# Substitutions in a minibinder against a Phyllobacteriaceae LPS-assembly lipoprotein

On this LPS-assembly lipoprotein from Phyllobacteriaceae, the binder covers a C-terminal helix, a neighbouring β-strand and part of a helix near the N-terminus. The surface mixes charged side chains with hydrophobic patches, and the 67-residue binder lays two helices across it.

Target sequence: MTGSVNDNIRSKLASISINQPGDRVTQEVRNNLIFLFGGGAGEPTSPVYSLQLGISSRDLSLLLVQNATNDKSGQPTAGSMRMTGNYTLTRLSDGKVVGNGTRIVTADYDAPRQRYAVLRAQRDANIRAAREVAEAINLSIAQDLSKL

Starting binder: SDAARKRYLRDLLRLAERRLRRSEAQLARAERNDDGSPGARHAIAETRQVIRELRQARRNFRRKLAQ

All structures and binding effects described here come from computer prediction, not from experiment. Each mutant carries one substitution and is compared with the parent sequence, the best design up to that point.

## Mutant 1: K64E

Lys64, late in the binder's second helix, only grazes target Ser146. Changing it to glutamate is predicted to be deleterious, so lysine stays. Glu64 is just as peripheral, and although the first helix gains contacts, binder Asn60 loses its hydrogen bond to Ser146, which may account for the decline.

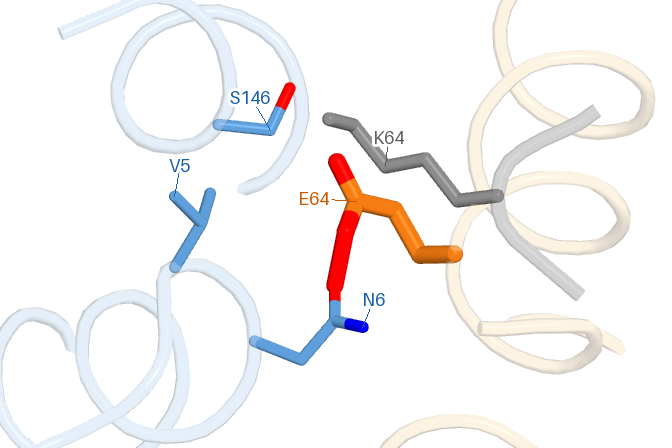
K64E near target Val5, Asn6 and Ser146, with the old side chain gray, the new one orange and target residues blue. These views use one predicted model apiece and draw its polar contacts as dashes; the text follows the consensus of the predictions, so the two can differ.

## Mutant 2: R22Q

In the binder's first helix, Arg22 forms a salt bridge with target Glu132. Glutamine is predicted to be neutral and is not adopted. It makes only glancing contact with target Glu132 and Glu135, suggesting that the salt bridge adds little in this parent sequence.

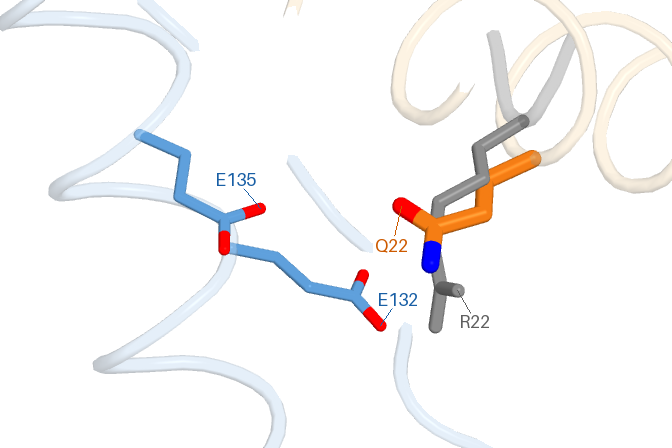
R22Q with target Glu132 and Glu135.

## Mutant 3: A16E

Binder Ala16, in the first helix, rests against target Leu139. The glutamate mutant underperforms severely in silico and is discarded. No reliable binding arrangement emerges, plausibly because a larger, charged side chain cannot fit against the leucine.

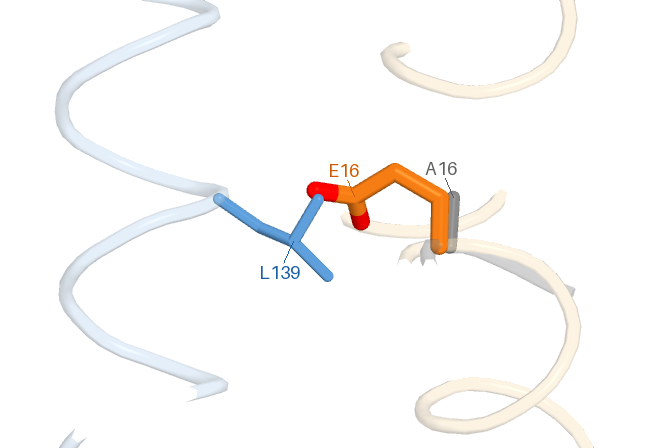
A16E laid onto the earlier design's pose, with target Leu139.

## Mutant 4: R19N

One turn along, binder Arg19 lies against target Glu132 and Leu139 and forms a salt bridge with the glutamate. With asparagine here, predicted affinity rises, and the mutant becomes the parent sequence. Asn19 keeps the Leu139 contact and hydrogen-bonds to target Glu135, while binder Arg22 now packs against Glu132. A compact polar residue seems to fit this spot better than a long charged one.

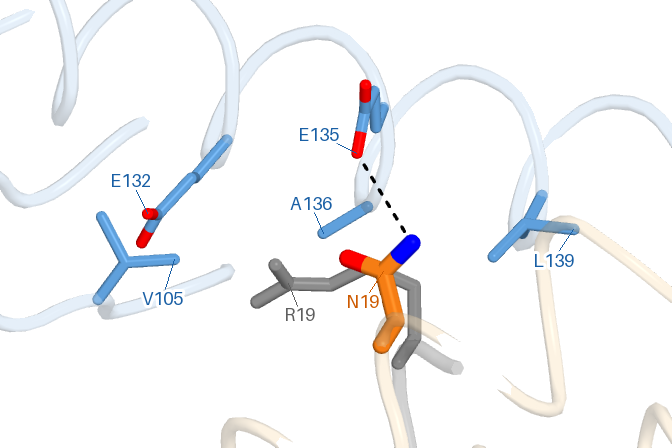
R19N with target Val105, Glu132, Glu135, Ala136 and Leu139.

## Mutant 5: V50L

Val50, in the binder's second helix, scarcely reaches target Ile104. Leucine is predicted to be beneficial and is carried forward. It packs against Arg103 on the target's strand and Ala136 on its helix, so the extra carbon probably fills space that valine leaves empty.

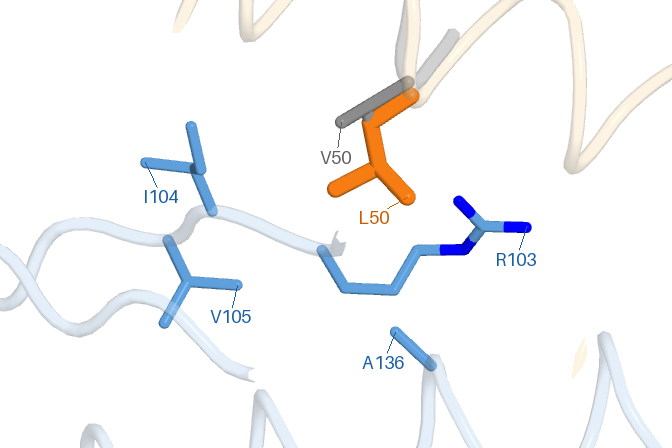
V50L with target Arg103, Ile104, Val105 and Ala136.

## Mutant 6: Y8R

Early in the binder's first helix, Tyr8 leans on target Ile9 and Arg10. When arginine replaces it, the modelled interface deteriorates sharply, and tyrosine is retained. Arg8 merely brushes target Leu13 and Leu36. The ring's broad packing surface is likely missed, and a positive charge may be unwelcome near Arg10.

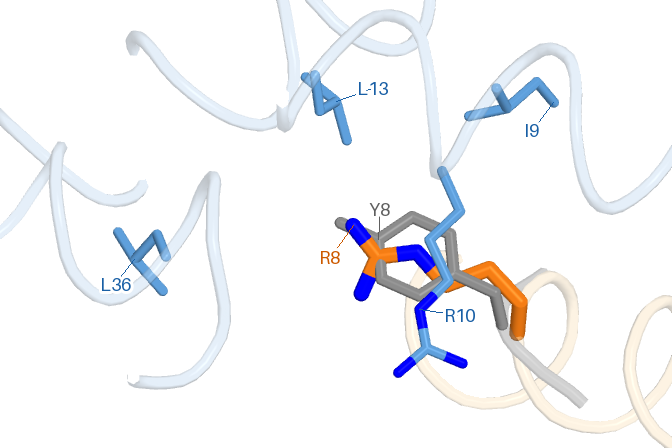
Y8R with target Ile9, Arg10, Leu13 and Leu36.

## Mutant 7: N19Y

Binder Asn19 hydrogen-bonds to target Glu135 and touches Leu139. Tyrosine is predicted to be highly damaging, so the parent sequence stands. The ring packs against target Val105 and Ala136 but keeps neither of asparagine's contacts, suggesting that it is too bulky to sit in the same place.

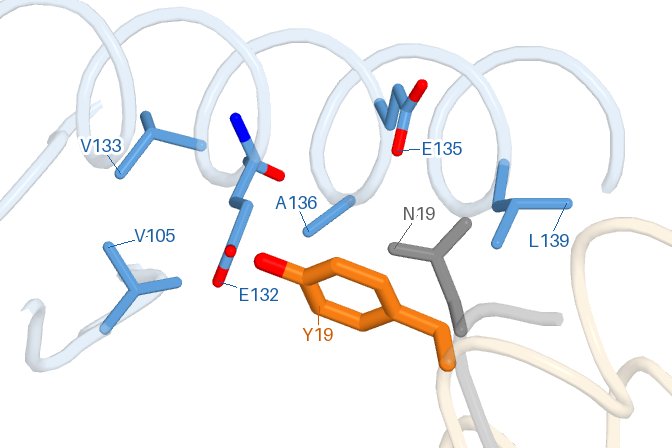
N19Y with target Val105, Glu132, Val133, Glu135, Ala136 and Leu139.

## Mutant 8: L50R

Binder Leu50 sits against target Arg103 and Ala136. The arginine mutant underperforms in silico and is dropped. Arg50 still packs against Arg103 and hydrogen-bonds to the Ala136 backbone, but bringing like charges together probably outweighs this. Binder Gln26 also loses a hydrogen bond to the target's Thr106 backbone, and binder Glu46 its contact with target Ile104.

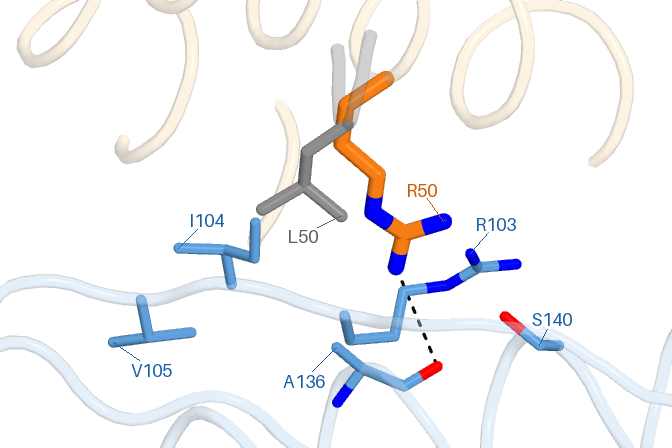
L50R with target Arg103, Ile104, Val105, Ala136 and Ser140.

## Mutant 9: S1L

Ser1, at the binder's N-terminal tip, makes no persistent contact with the target. Leucine is predicted to be tolerated but brings no advantage, so serine remains. The new side chain also stays clear of the target, which likely explains the lack of effect.

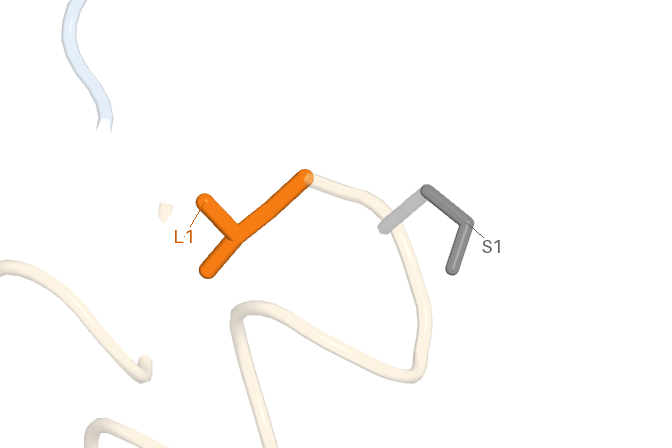
S1L with the old binder laid onto the new pose and no target residue close enough to draw.

## Mutant 10: K64W

Binder Lys64, at the fringe of target Ser146, now becomes tryptophan. Predicted affinity falls, and lysine is kept. The ring packs against target Asn6, Ile9 and Ser146, and binder Phe61 gains contact with target Leu139. However, binder Tyr8 loses Ile9, and binder Asn60 loses both its packing against target Gln143 and its hydrogen bond to Ser146. As with glutamate, disturbing Asn60 may be the cost.

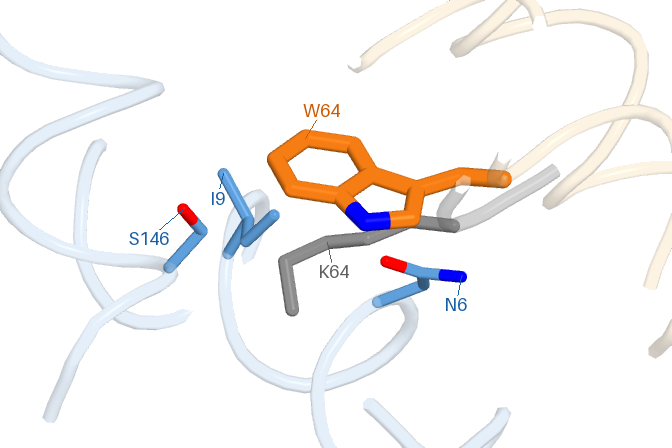
K64W with target Asn6, Ile9 and Ser146.

## Mutant 11: L9M

Leu9, in the binder's first helix, does not consistently touch the target. The methionine mutant outperforms the parent sequence in silico and takes its place. Met9 has no lasting contact in this model either, and binder Tyr8 loses its packing against target Ile9, so the contacts leave the gain unexplained.

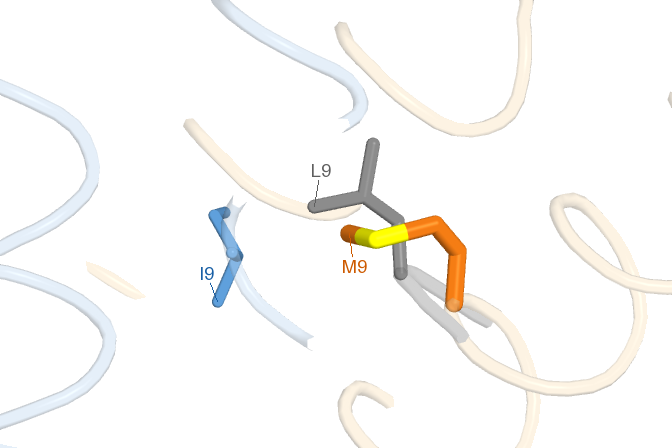
L9M with target Ile9.

## Mutant 12: A40Q

Near the start of the binder's second helix, Ala40 is just within reach of target Arg82. With glutamine, the modelled interface improves, and the substitution joins the parent sequence. Gln40 hydrogen-bonds to Arg82, the likely source of the gain: its amide oxygen can accept a bond that alanine's methyl group cannot.

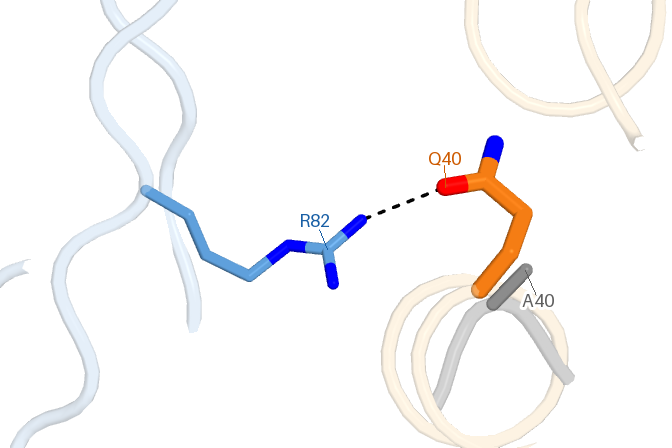
A40Q with target Arg82.

## Mutant 13: A16M

Binder Ala16, which lies against target Leu139, is replaced by methionine. This is predicted to be strongly deleterious and is rejected. The binder adopts a different pose, with Met16 making no regular target contact. Since charged glutamate and hydrophobic methionine both fare badly, size is probably the constraint.

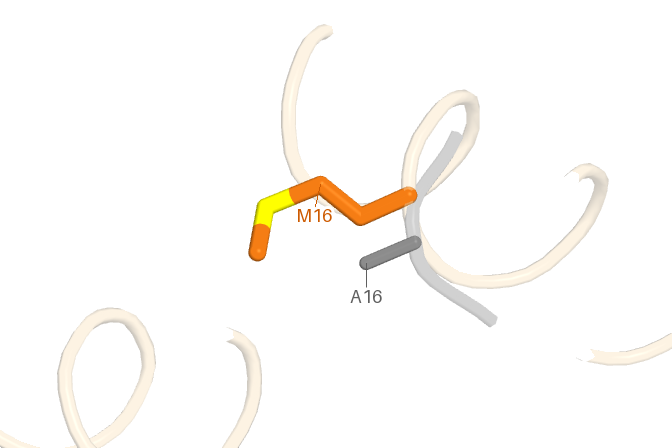
A16M with the old binder laid onto the new pose and no target residue close enough to draw.

## Mutant 14: N19Y

In a parent sequence that now includes L9M and A40Q, binder Asn19 still engages target Glu135 and Leu139. With tyrosine, predicted affinity falls steeply, so asparagine stays. This time the ring lies against target Glu132, while binder Leu12, Gln26 and Ala43 lose contacts with target Leu139, Thr106 and Ile104, respectively. The ring settles differently in the two models, but both suggest a poor fit.

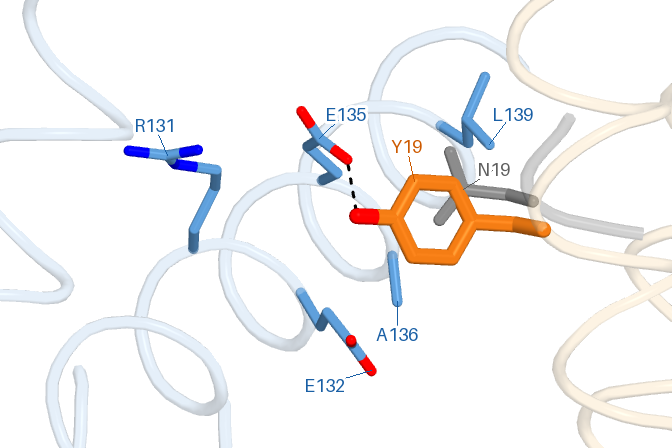
N19Y with target Arg131, Glu132, Glu135, Ala136 and Leu139.

## Mutant 15: L12K

Leu12, in the binder's first helix, covers target Leu139 and Ala142. Lysine is predicted to be very damaging and is not kept. Lys12 hydrogen-bonds to target Asn138 instead, apparently a poor exchange for the hydrophobic packing.

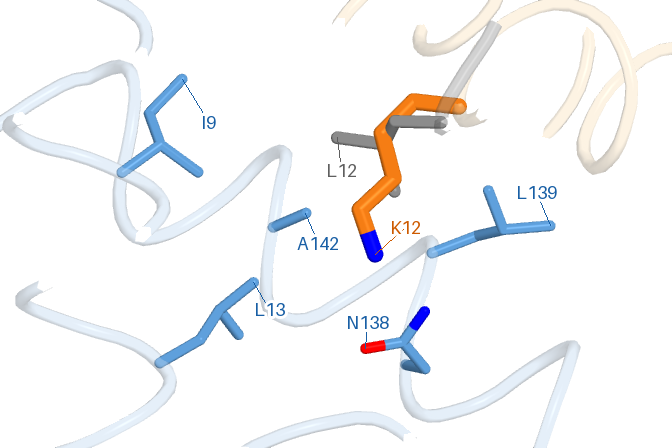
L12K with target Ile9, Leu13, Asn138, Leu139 and Ala142.

## Mutant 16: G39E

Gly39, in the binder's second helix, hydrogen-bonds to target Arg82 through its backbone. Glutamate is predicted to be neutral, leaving the parent sequence unchanged. Glu39 only skims target Arg58 and Arg82; without a salt bridge, the opposite charge seems to offer little.

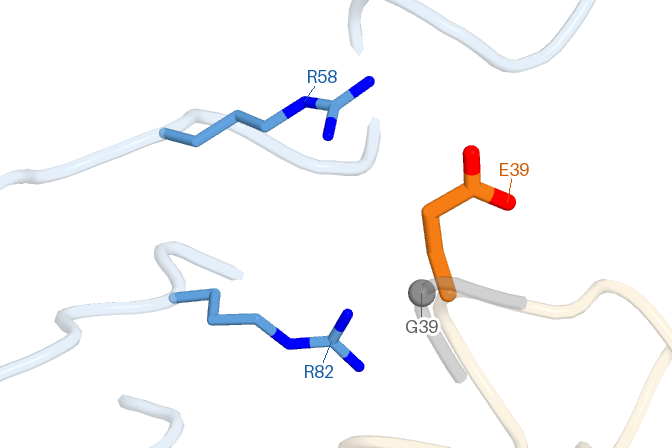
G39E with target Arg58 and Arg82.

## The final design

The best design combines L9M, R19N, A40Q and V50L. It far outperforms the starting binder in silico, and its interface is predicted with confidence. In this model binder Met9 does touch target Ile9, though that contact is absent when L9M is first introduced.

Final binder: SDAARKRYMRDLLRLAERNLRRSEAQLARAERNDDGSPGQRHAIAETRQLIRELRQARRNFRRKLAQ

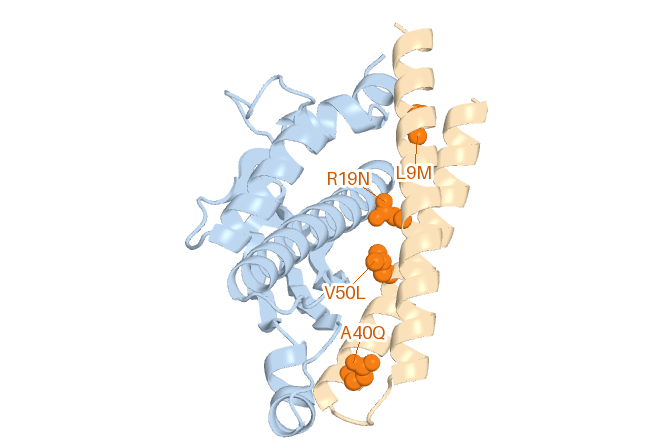
The final complex, with the target pale blue, the binder pale orange and side chains that differ from the start as orange spheres.

## What this target wants from a binder

The predictions favor close hydrophobic packing around target Leu139 and Ala142, with leucine at binder position 12 and a small alanine at 16. Binder Leu15, Leu54 and Phe61 also cover this patch, though none is varied here. Nearby, binder position 19 does best with a compact amide that hydrogen-bonds to target Glu135, and position 50 with a leucine reaching target Arg103 and Ala136.

At the edges, the models prefer tyrosine at binder position 8 against target Arg10, methionine at 9, and glutamine at 40 to pair with target Arg82. Lysine at 64 appears to leave binder Asn60 free to bond with target Ser146. Along the target's strand, binder Gln26 hydrogen-bonds to the backbone, and binder Arg29 and Glu53 form salt bridges with target Asp108 and Arg103, although their importance is untested. Binder positions 1, 22 and 39 tolerate the substitutions tried.

The predictions argue against larger side chains at binder position 16, an aromatic ring at 19, positive charge at 8, 12 or 50, and glutamate or tryptophan at 64. A new contact tends to help when the packing and hydrogen bonds around it survive.